Sequence changes in a minibinder against 7,8-dihydroneopterin aldolase

The binder covered a patch of 7,8-dihydroneopterin aldolase, from the Terrabacteria group, made up of strand residues, a helical stretch bearing glutamates, and a loop containing histidine and proline. All structures and changes in binding described here were predicted by computation, and none was measured.

Target sequence: MDRLTLSGMMFYARHGVHAEETALGQRFEVDVDMYADLSVAAAQDRLEDTIDYSAVYRVVQAAVTGERRYRLLEALAQAVAQRLLNDFALLEKVTVRVRKPHAPLNGIFNYVEAAVTRERSGPAAGRSSEAGSAGKASRFGEAGRAGRADRGV

Starting binder, 66 residues: MSRAMRLLRRINGADQQRFKGLAKYLKKKGDNVSEKAMNMIRSFARDVGVTADELISMAREYAAAQ

A model of the two together, with the target as the first chain:
């Protein structure tokens, strides 16, 4: 399986559990590793046969800088991953890394990072332990919207 | 050109927004800056290559000029 990466995307946002994070905001850095069969795009040399990284950037930007705020880095990373799987049919697996270089930790460090990997559940897969999912539409709701209490990022 | 404007010219757009947010925050808080906020400020200063005192000074000058 081939990989396309968009790395080092930088956004200002107010995610986090601490009041200071809401008040000050901070830089968030995002990488996405996108796994798909890119052999058709490679052979045909046409944009419509690949994952358009300009469109990927806009999806990530909307997820990170939108009105929804996430308390946990892993919740934000999961939301980005799910949005990408929903919006790009060619995408089979994605790893999303979200970093906070300026987290309000007492200490010296480069960043805090959460990395999540999510895979497409194929419409015909039937590999789920839940037998009732066969034949459903391939769309998922926006998972990860619900925050959990009290754990800082 | 001011120190703040020289800094803004050399840092990325997300950090430009963060610097402006810091300026607004300090104008509102005066000297009442929590330890968690100071940790974030120190980390930002280190990343952009200035001292925390310099960053605060520049941000306060920037806010006063707005």
């Amino acid at each position: 399986m081939d990989r396309l990466t968009l790395s080092g995307m930088m956004f200002y946002a107010r995610h986090g559990v601490h009041a200071e994070e809401t008040a000050l905001g901070q830089r968030f850095e995002v990488d996405v590793d996108m796994y798909a069969d890119l052999s058709v795009a490679a052979a045909q040399d046409r944009l419509e046969d690949t994952i358009d990284y300009s469109a990927v950037y806009r999806v990530v930007q909307a997820a990170v800088t939108g009105e929804r705020r996430y308390r946990l880095l892993e919740a934000l990373a999961q939301a980005v991953a799910q949005r990408l799987l929903n919006d790009f049919a060619l995408l089979e697996k994605v790893t999303v890394r979200v970093r906070k270089p300026h987290a309000p930790l007492n200490g010296i460090f480069n960043y805090v990072e959460a990395a999540v990997t999510r895979e497409r559940s194929g419409p015909a897969a039937g590999r789920s332990s839940e037998a009732g999912s066969a034949g459903k539409a391939s769309r998922f709701g926006e998972a990860g919207r619900a925050g959990r209490a009290d754990r800082g990022v | 050109m001011s120190r703040a404007m020289r800094l803004l010219r050399r840092i990325n757009g997300a950090d430009q927004q963060r610097f402006k947010g810091l300026a607004k925050y300090l104008k509102k808080k005066g000297d009442n800056v929590s330890e968690k906020a100071m940790n974030m400020i120190r980390s930002f200063a280190r990343d952009v290559g200035v001292t925390a005192d310099e960053l605060i000074s520049m941000a306060r000058e920037y806010a006063a000029a707005q």

On the binder's second helix, Ala14 lay against target Met10, Phe11 and Arg27, and Asp15 formed a salt bridge with that arginine. On its third helix, Met40 touched target Glu20, Glu21, Leu24, Gln26 and Pro104, while Ser43, Phe44 and Asp47 gathered around target His102. Each mutant was compared with the parent sequence, meaning the best design up to that point.

With Ala14Asp, the predicted interaction with the target suffered. The aspartate touched target Tyr12 in place of Met10, Phe11 and Arg27, and binder Asp15 lost its salt bridge. A larger, charged side chain probably fitted poorly where the methyl group had rested.

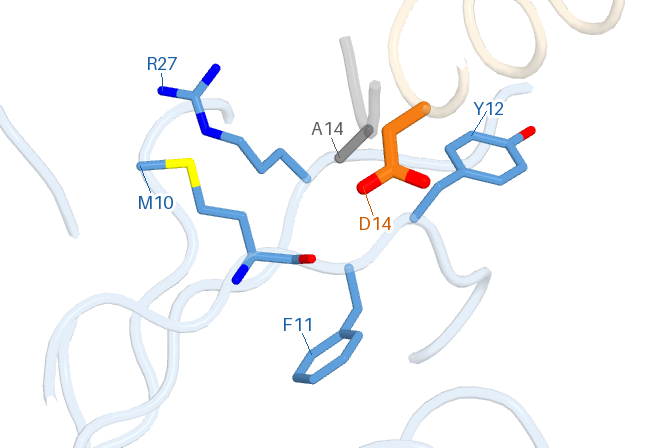
Ala14Asp beside target Met10, Phe11, Tyr12 and Arg27, with the old side chain gray, the new one orange and target residues blue. Only one of the repeated predictions is pictured each time, with dashes for its possible hydrogen bonds; the description keeps to bonds found in a majority of the models.

Ala14Trp, Tyr25Val and Lys36Ser yielded a binder predicted to grip far less firmly than the parent sequence. It could not be placed reliably on the target. Tryptophan may have crowded the strands, while the shorter residues may have given up the packing of Tyr25 on target Ala23 and Leu24, and of Lys36 on target His18, Glu20 and Pro104.

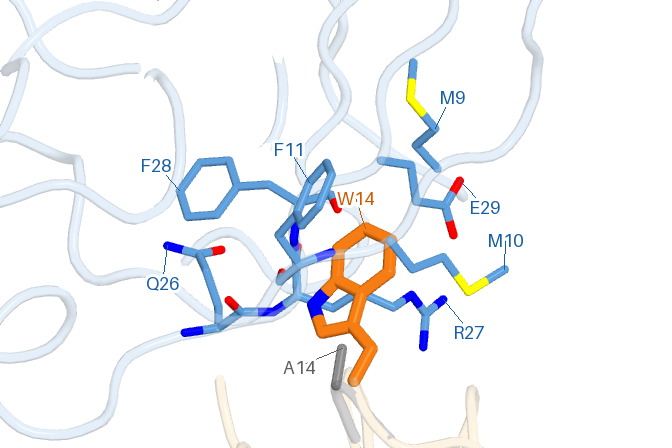
Ala14Trp laid onto the parent's pose, near target Met10, Phe11 and Arg27.

Asp15Ser, Met40Gln and Phe44Arg made the modelled binder stick much less tightly. No dependable binding arrangement emerged. The original residues had engaged target Arg27, the helical stretch and His102, respectively, so the damage could not be assigned to any one site.

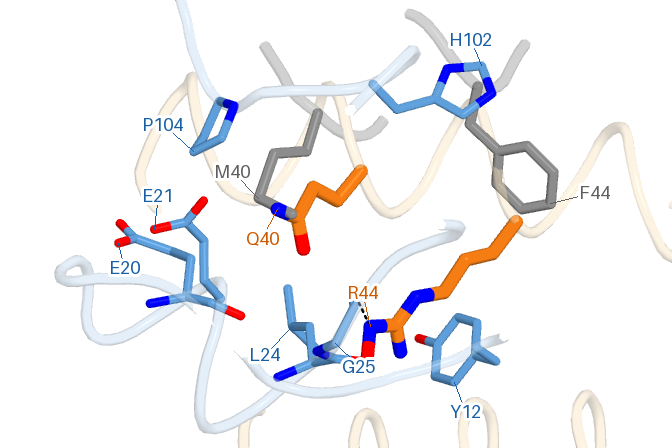
Met40Gln and Phe44Arg with target Glu20, Leu24, His102 and Pro104.

The pair Lys36Gln and Asp47Asn underperformed the parent sequence in the prediction. Gln36 kept the lysine's neighbors and added a hydrogen bond to target His18. Asn47, however, replaced the salt bridge to target Arg27 with a hydrogen bond and no longer bonded to His102, suggesting that the negative charge had been useful.

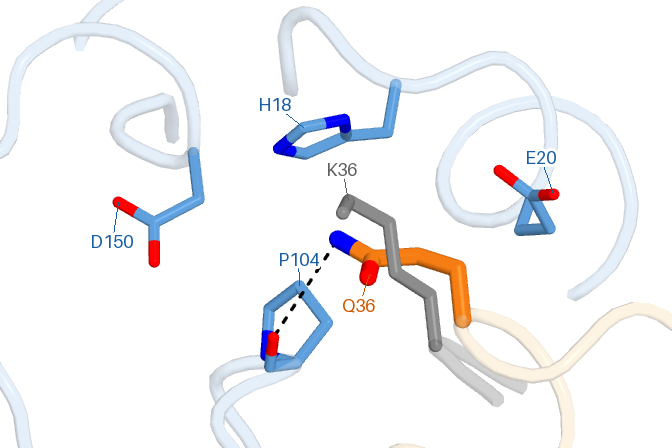
Lys36Gln with target His18, Glu20 and Pro104.

With Lys36Arg and Met40Gln, the computed interaction weakened. Arginine touched the same residues as lysine, but Gln40 retained only target Leu24 and Pro104. A polar amide seemed a poor substitute for the flexible, nonpolar methionine between the target's helix and loop.

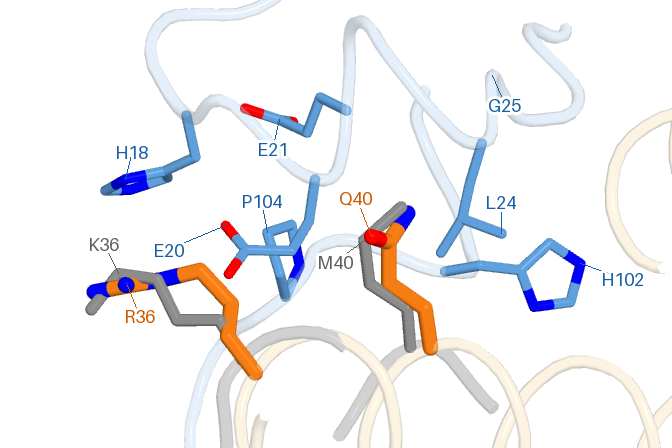
Met40Gln and Lys36Arg with target His18, Glu20, Leu24 and Pro104.

Ala14Arg and Met40Leu gave a binder expected to hold less firmly than the parent sequence. Leucine preserved the methionine's contacts, whereas the new arginine shifted to target Tyr12 and binder Asp15 lost its salt bridge. Ala14Asp had done the same with the opposite charge, pointing to size as the likely problem at position 14.

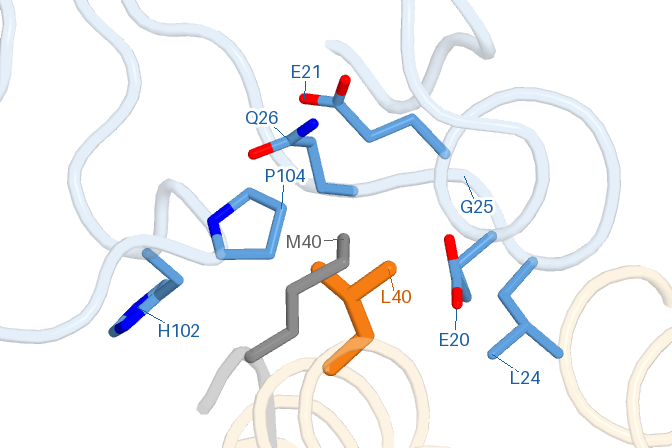
Met40Leu among target Glu20, Glu21, Leu24, Gln26 and Pro104.

Put simply, Met40Lys made the binder stick far less tightly in the model. This change alone left the binder without a reliable position. Although target Glu20 and Glu21 were nearby, the space beside Leu24 and Pro104 apparently called for nonpolar packing more than a complementary charge.

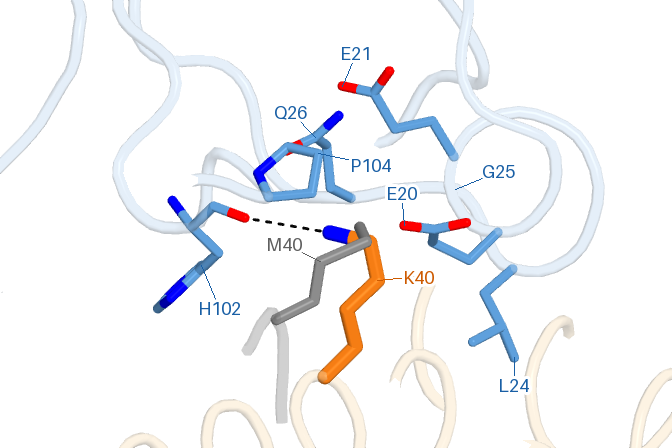
Met40Lys with target Glu20, Glu21, Leu24 and Pro104.

The combination of Ala14Arg, Ala37Arg and Phe44Ser fell far below the parent sequence in predicted binding. Its placement was too uncertain to assign contacts. Arginines may have overfilled the alanine sites against the target's strands and Glu20, while serine removed the ring that had rested on target His102.

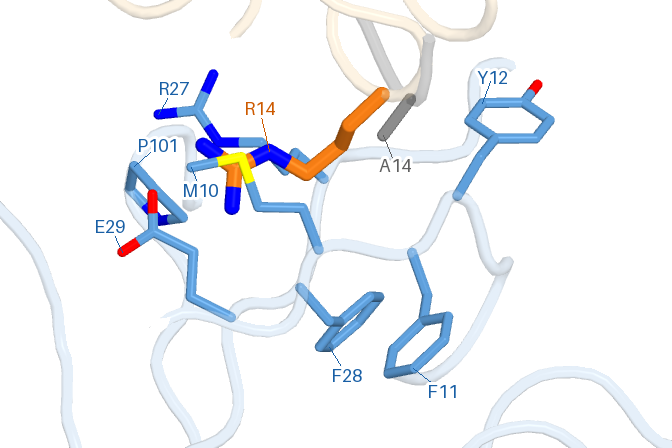
Ala14Arg laid onto the parent's pose, near target Met10, Phe11, Tyr12 and Arg27.

With Gly21Asp, Asn39Gln and Asp47Pro, the modelled interaction suffered. Where glycine had only grazed target Tyr12, Asp21 hydrogen-bonded to it and formed a salt bridge with target Arg14. However, Gln39 lost target Leu105, and Pro47 lost the polar links to target Arg27 and His102. These losses, perhaps with helix distortion by proline, appeared to outweigh the gains.

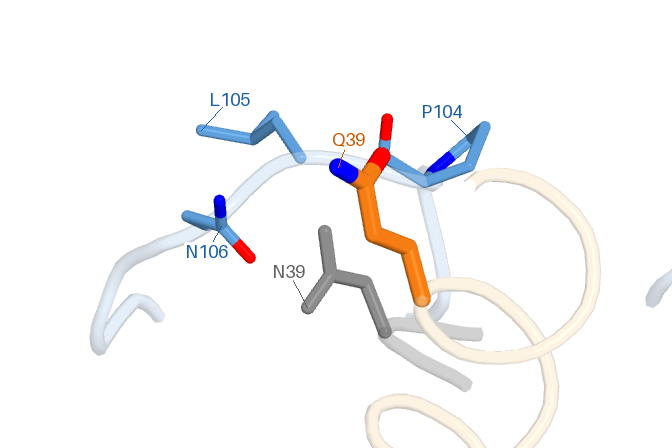
Asn39Gln beside target Pro104, Leu105 and Asn106.

Asp15Tyr produced a binder with a far weaker predicted grip than the parent sequence. No trustworthy model of the complex resulted. A bulky, neutral ring could not reproduce the salt bridge to target Arg27, which suggested that the small acid helped anchor the second helix.

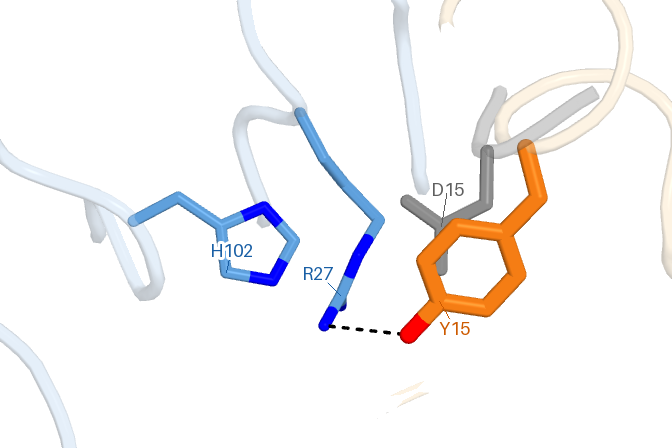
Asp15Tyr with target Arg27 and His102.

Asp15Glu and Phe44His made the binder adhere less tightly in the prediction. Glu15 kept the salt bridge, but binder Ala14 lost contact with target Arg27. His44 only brushed target His102, to which binder Asp47 no longer hydrogen-bonded. Retaining the charge at position 15 was thus insufficient in this pairing.

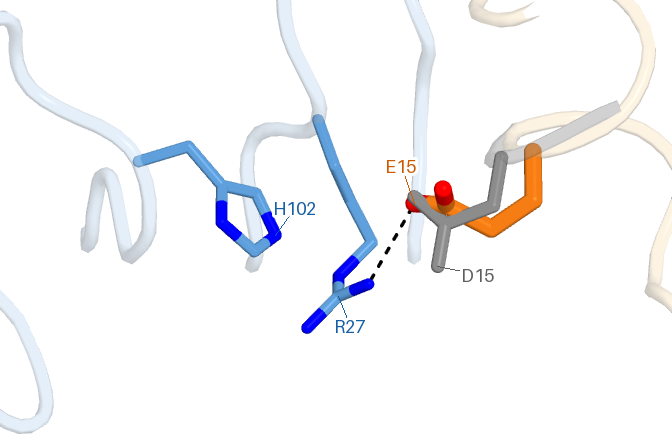
Asp15Glu with target Arg27 and His102.

The set Lys36Ile, Phe44Gln and Val48Tyr far outperformed the parent sequence in computed binding and replaced it. Ile36 kept the contacts with target His18, Glu20 and Pro104, and Gln44 stayed against target His102. Tyr48 also reached His102, whereas valine had made no lasting contact. Binder Asn39, Ser43 and Arg46 gained hydrogen bonds to the target backbone at Pro104, Ala103 and Gly107, respectively, although Ser43 released target Pro101 and binder Arg18 left His102. The third helix seemed better seated along the loop, but no single change could be credited.

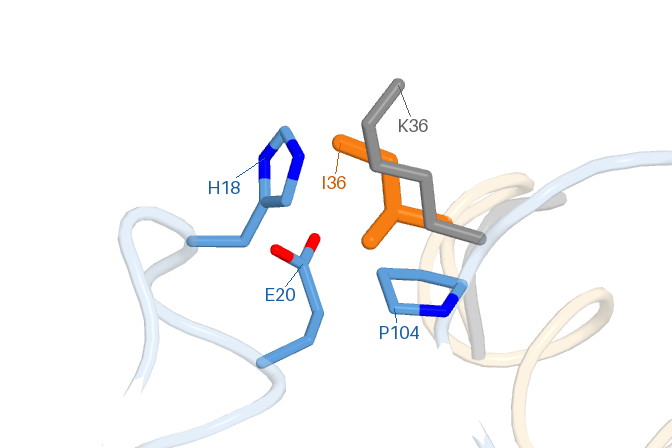
Lys36Ile with target His18, Glu20 and Pro104.

When Met40Gln and Ser43Ala were introduced into this new parent sequence, the predicted interaction weakened. Gln40 hydrogen-bonded to the backbone of target Glu21 but lost Glu20 and Gln26. Ala43 remained against target His102 without serine's bond to Ala103. Reduced packing at position 40 was again a plausible cause.

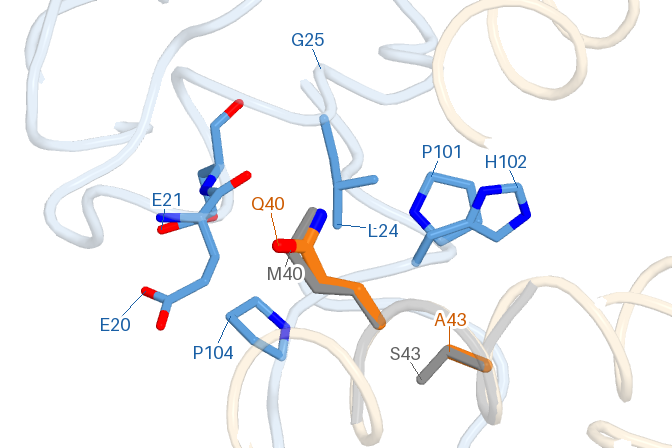
Met40Gln and Ser43Ala with target Glu21, Leu24, His102 and Pro104.

Ile36Arg yielded a binder expected to grip less firmly than the parent sequence. Arginine added a salt bridge to target Glu20 and a hydrogen bond to His18. Elsewhere, binder Asn39 and Ser43 lost their backbone bonds and Tyr48 left target His102, so the local gains may have cost the helix its fit along the loop.

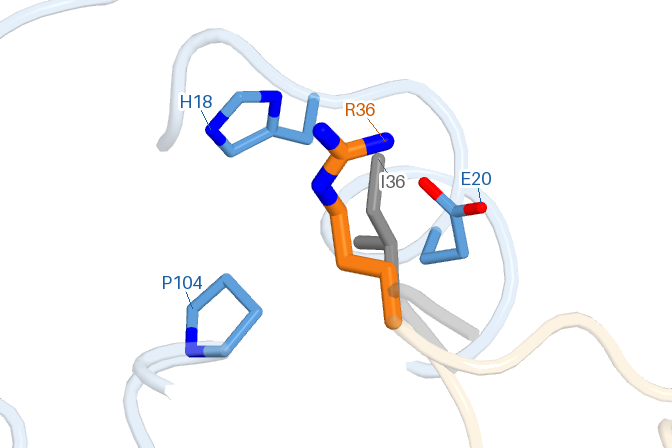
Ile36Arg with target His18, Glu20 and Pro104.

Gly21Asn and Ser43Ala made the modelled binder stick more tightly, and both were carried forward. Glycine had scarcely reached the target, whereas Asn21 hydrogen-bonded to target Tyr12 and the backbone of Ala23 and Leu24. Binder Ala14 also gained contact with Tyr12. Ala43 stayed on target His102, though the backbone bonds from binder positions 39 and 43 disappeared. The new amide was the likelier source of the gain, but it was not tested alone.

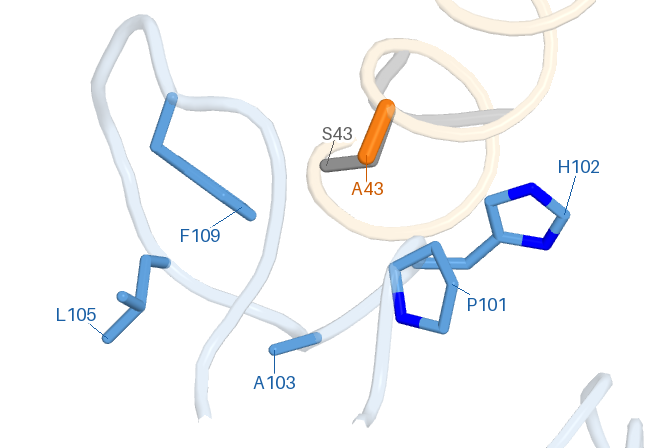
Ser43Ala beside target Pro101, His102 and Ala103.

Arg18Glu outperformed the parent sequence in the prediction and was retained. Both side chains lay against target Tyr12 and Gln26, but glutamate exchanged a hydrogen bond to the backbone of target Gly25 for bonds to His102 and the backbone of Arg27. Binder Arg46 also gained a bond to the backbone of target Phe109. An acid probably suited these hydrogen-bond donors, and the nearby positive charge of Arg27, better than arginine had.

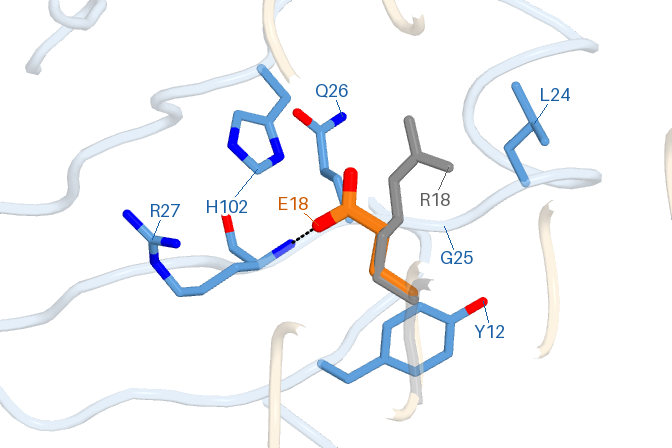
Arg18Glu among target Tyr12, Gln26, Arg27 and His102.

With Ala37Glu, Ala43Lys and Arg46Gln, the computed interaction suffered. Lys43 gained a hydrogen bond to the backbone of target Phe109, but Gln46 lost arginine's bond there and its packing against target Ile108. Glu37 added contact with target Leu24 while placing an acid beside Glu20. Possibly as a result, binder Leu22 lost its contact with Leu24, and binder Ser34 its bond to Glu20.

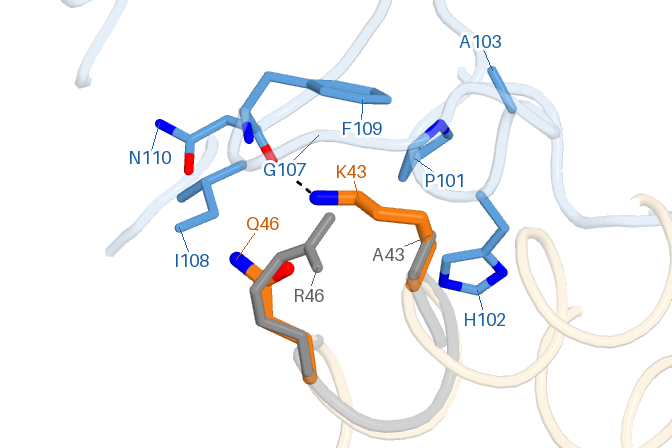
Ala43Lys and Arg46Gln with target His102, Ile108, Phe109 and Asn110.

The best design carried Arg18Glu, Gly21Asn, Lys36Ile, Ser43Ala, Phe44Gln and Val48Tyr. It was predicted to bind far better than the starting binder, and its interface was modelled with confidence.

Final binder: MSRAMRLLRRINGADQQEFKNLAKYLKKKGDNVSEIAMNMIRAQARDYGVTADELISMAREYAAAQ

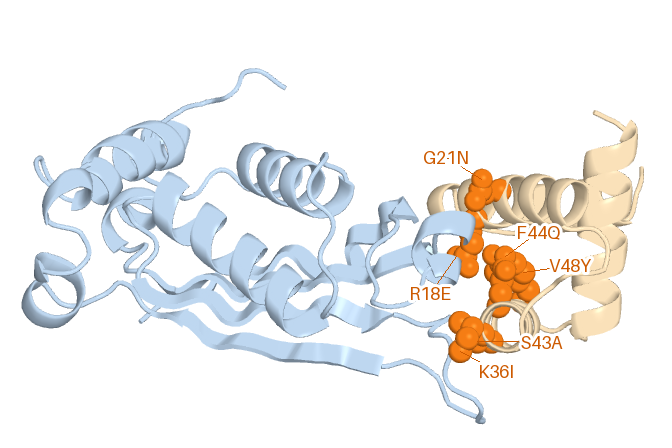
The whole final complex, with the target pale blue, the binder pale orange and side chains that differ from the start as orange spheres.

Along the binder's second helix, the predictions favored a small residue at position 14 against the target's strands, aspartate at 15 for target Arg27, glutamate at 18 between target Arg27 and His102, and asparagine at 21 toward target Tyr12. Along the third, they favored methionine at 40 between target Leu24 and Pro104, alanine at 37, arginine at 46 along the loop and aspartate at 47. Isoleucine at 36 was favored together with glutamine at 44 and tyrosine at 48, which joined alanine at 43 around target His102. Many of these preferences rested on combined changes. Single changes argued most directly against aspartate at 14, tyrosine at 15, arginine at 36 and lysine at 40, and new salt bridges brought no net predicted benefit when existing contacts with the target's loop were lost alongside them.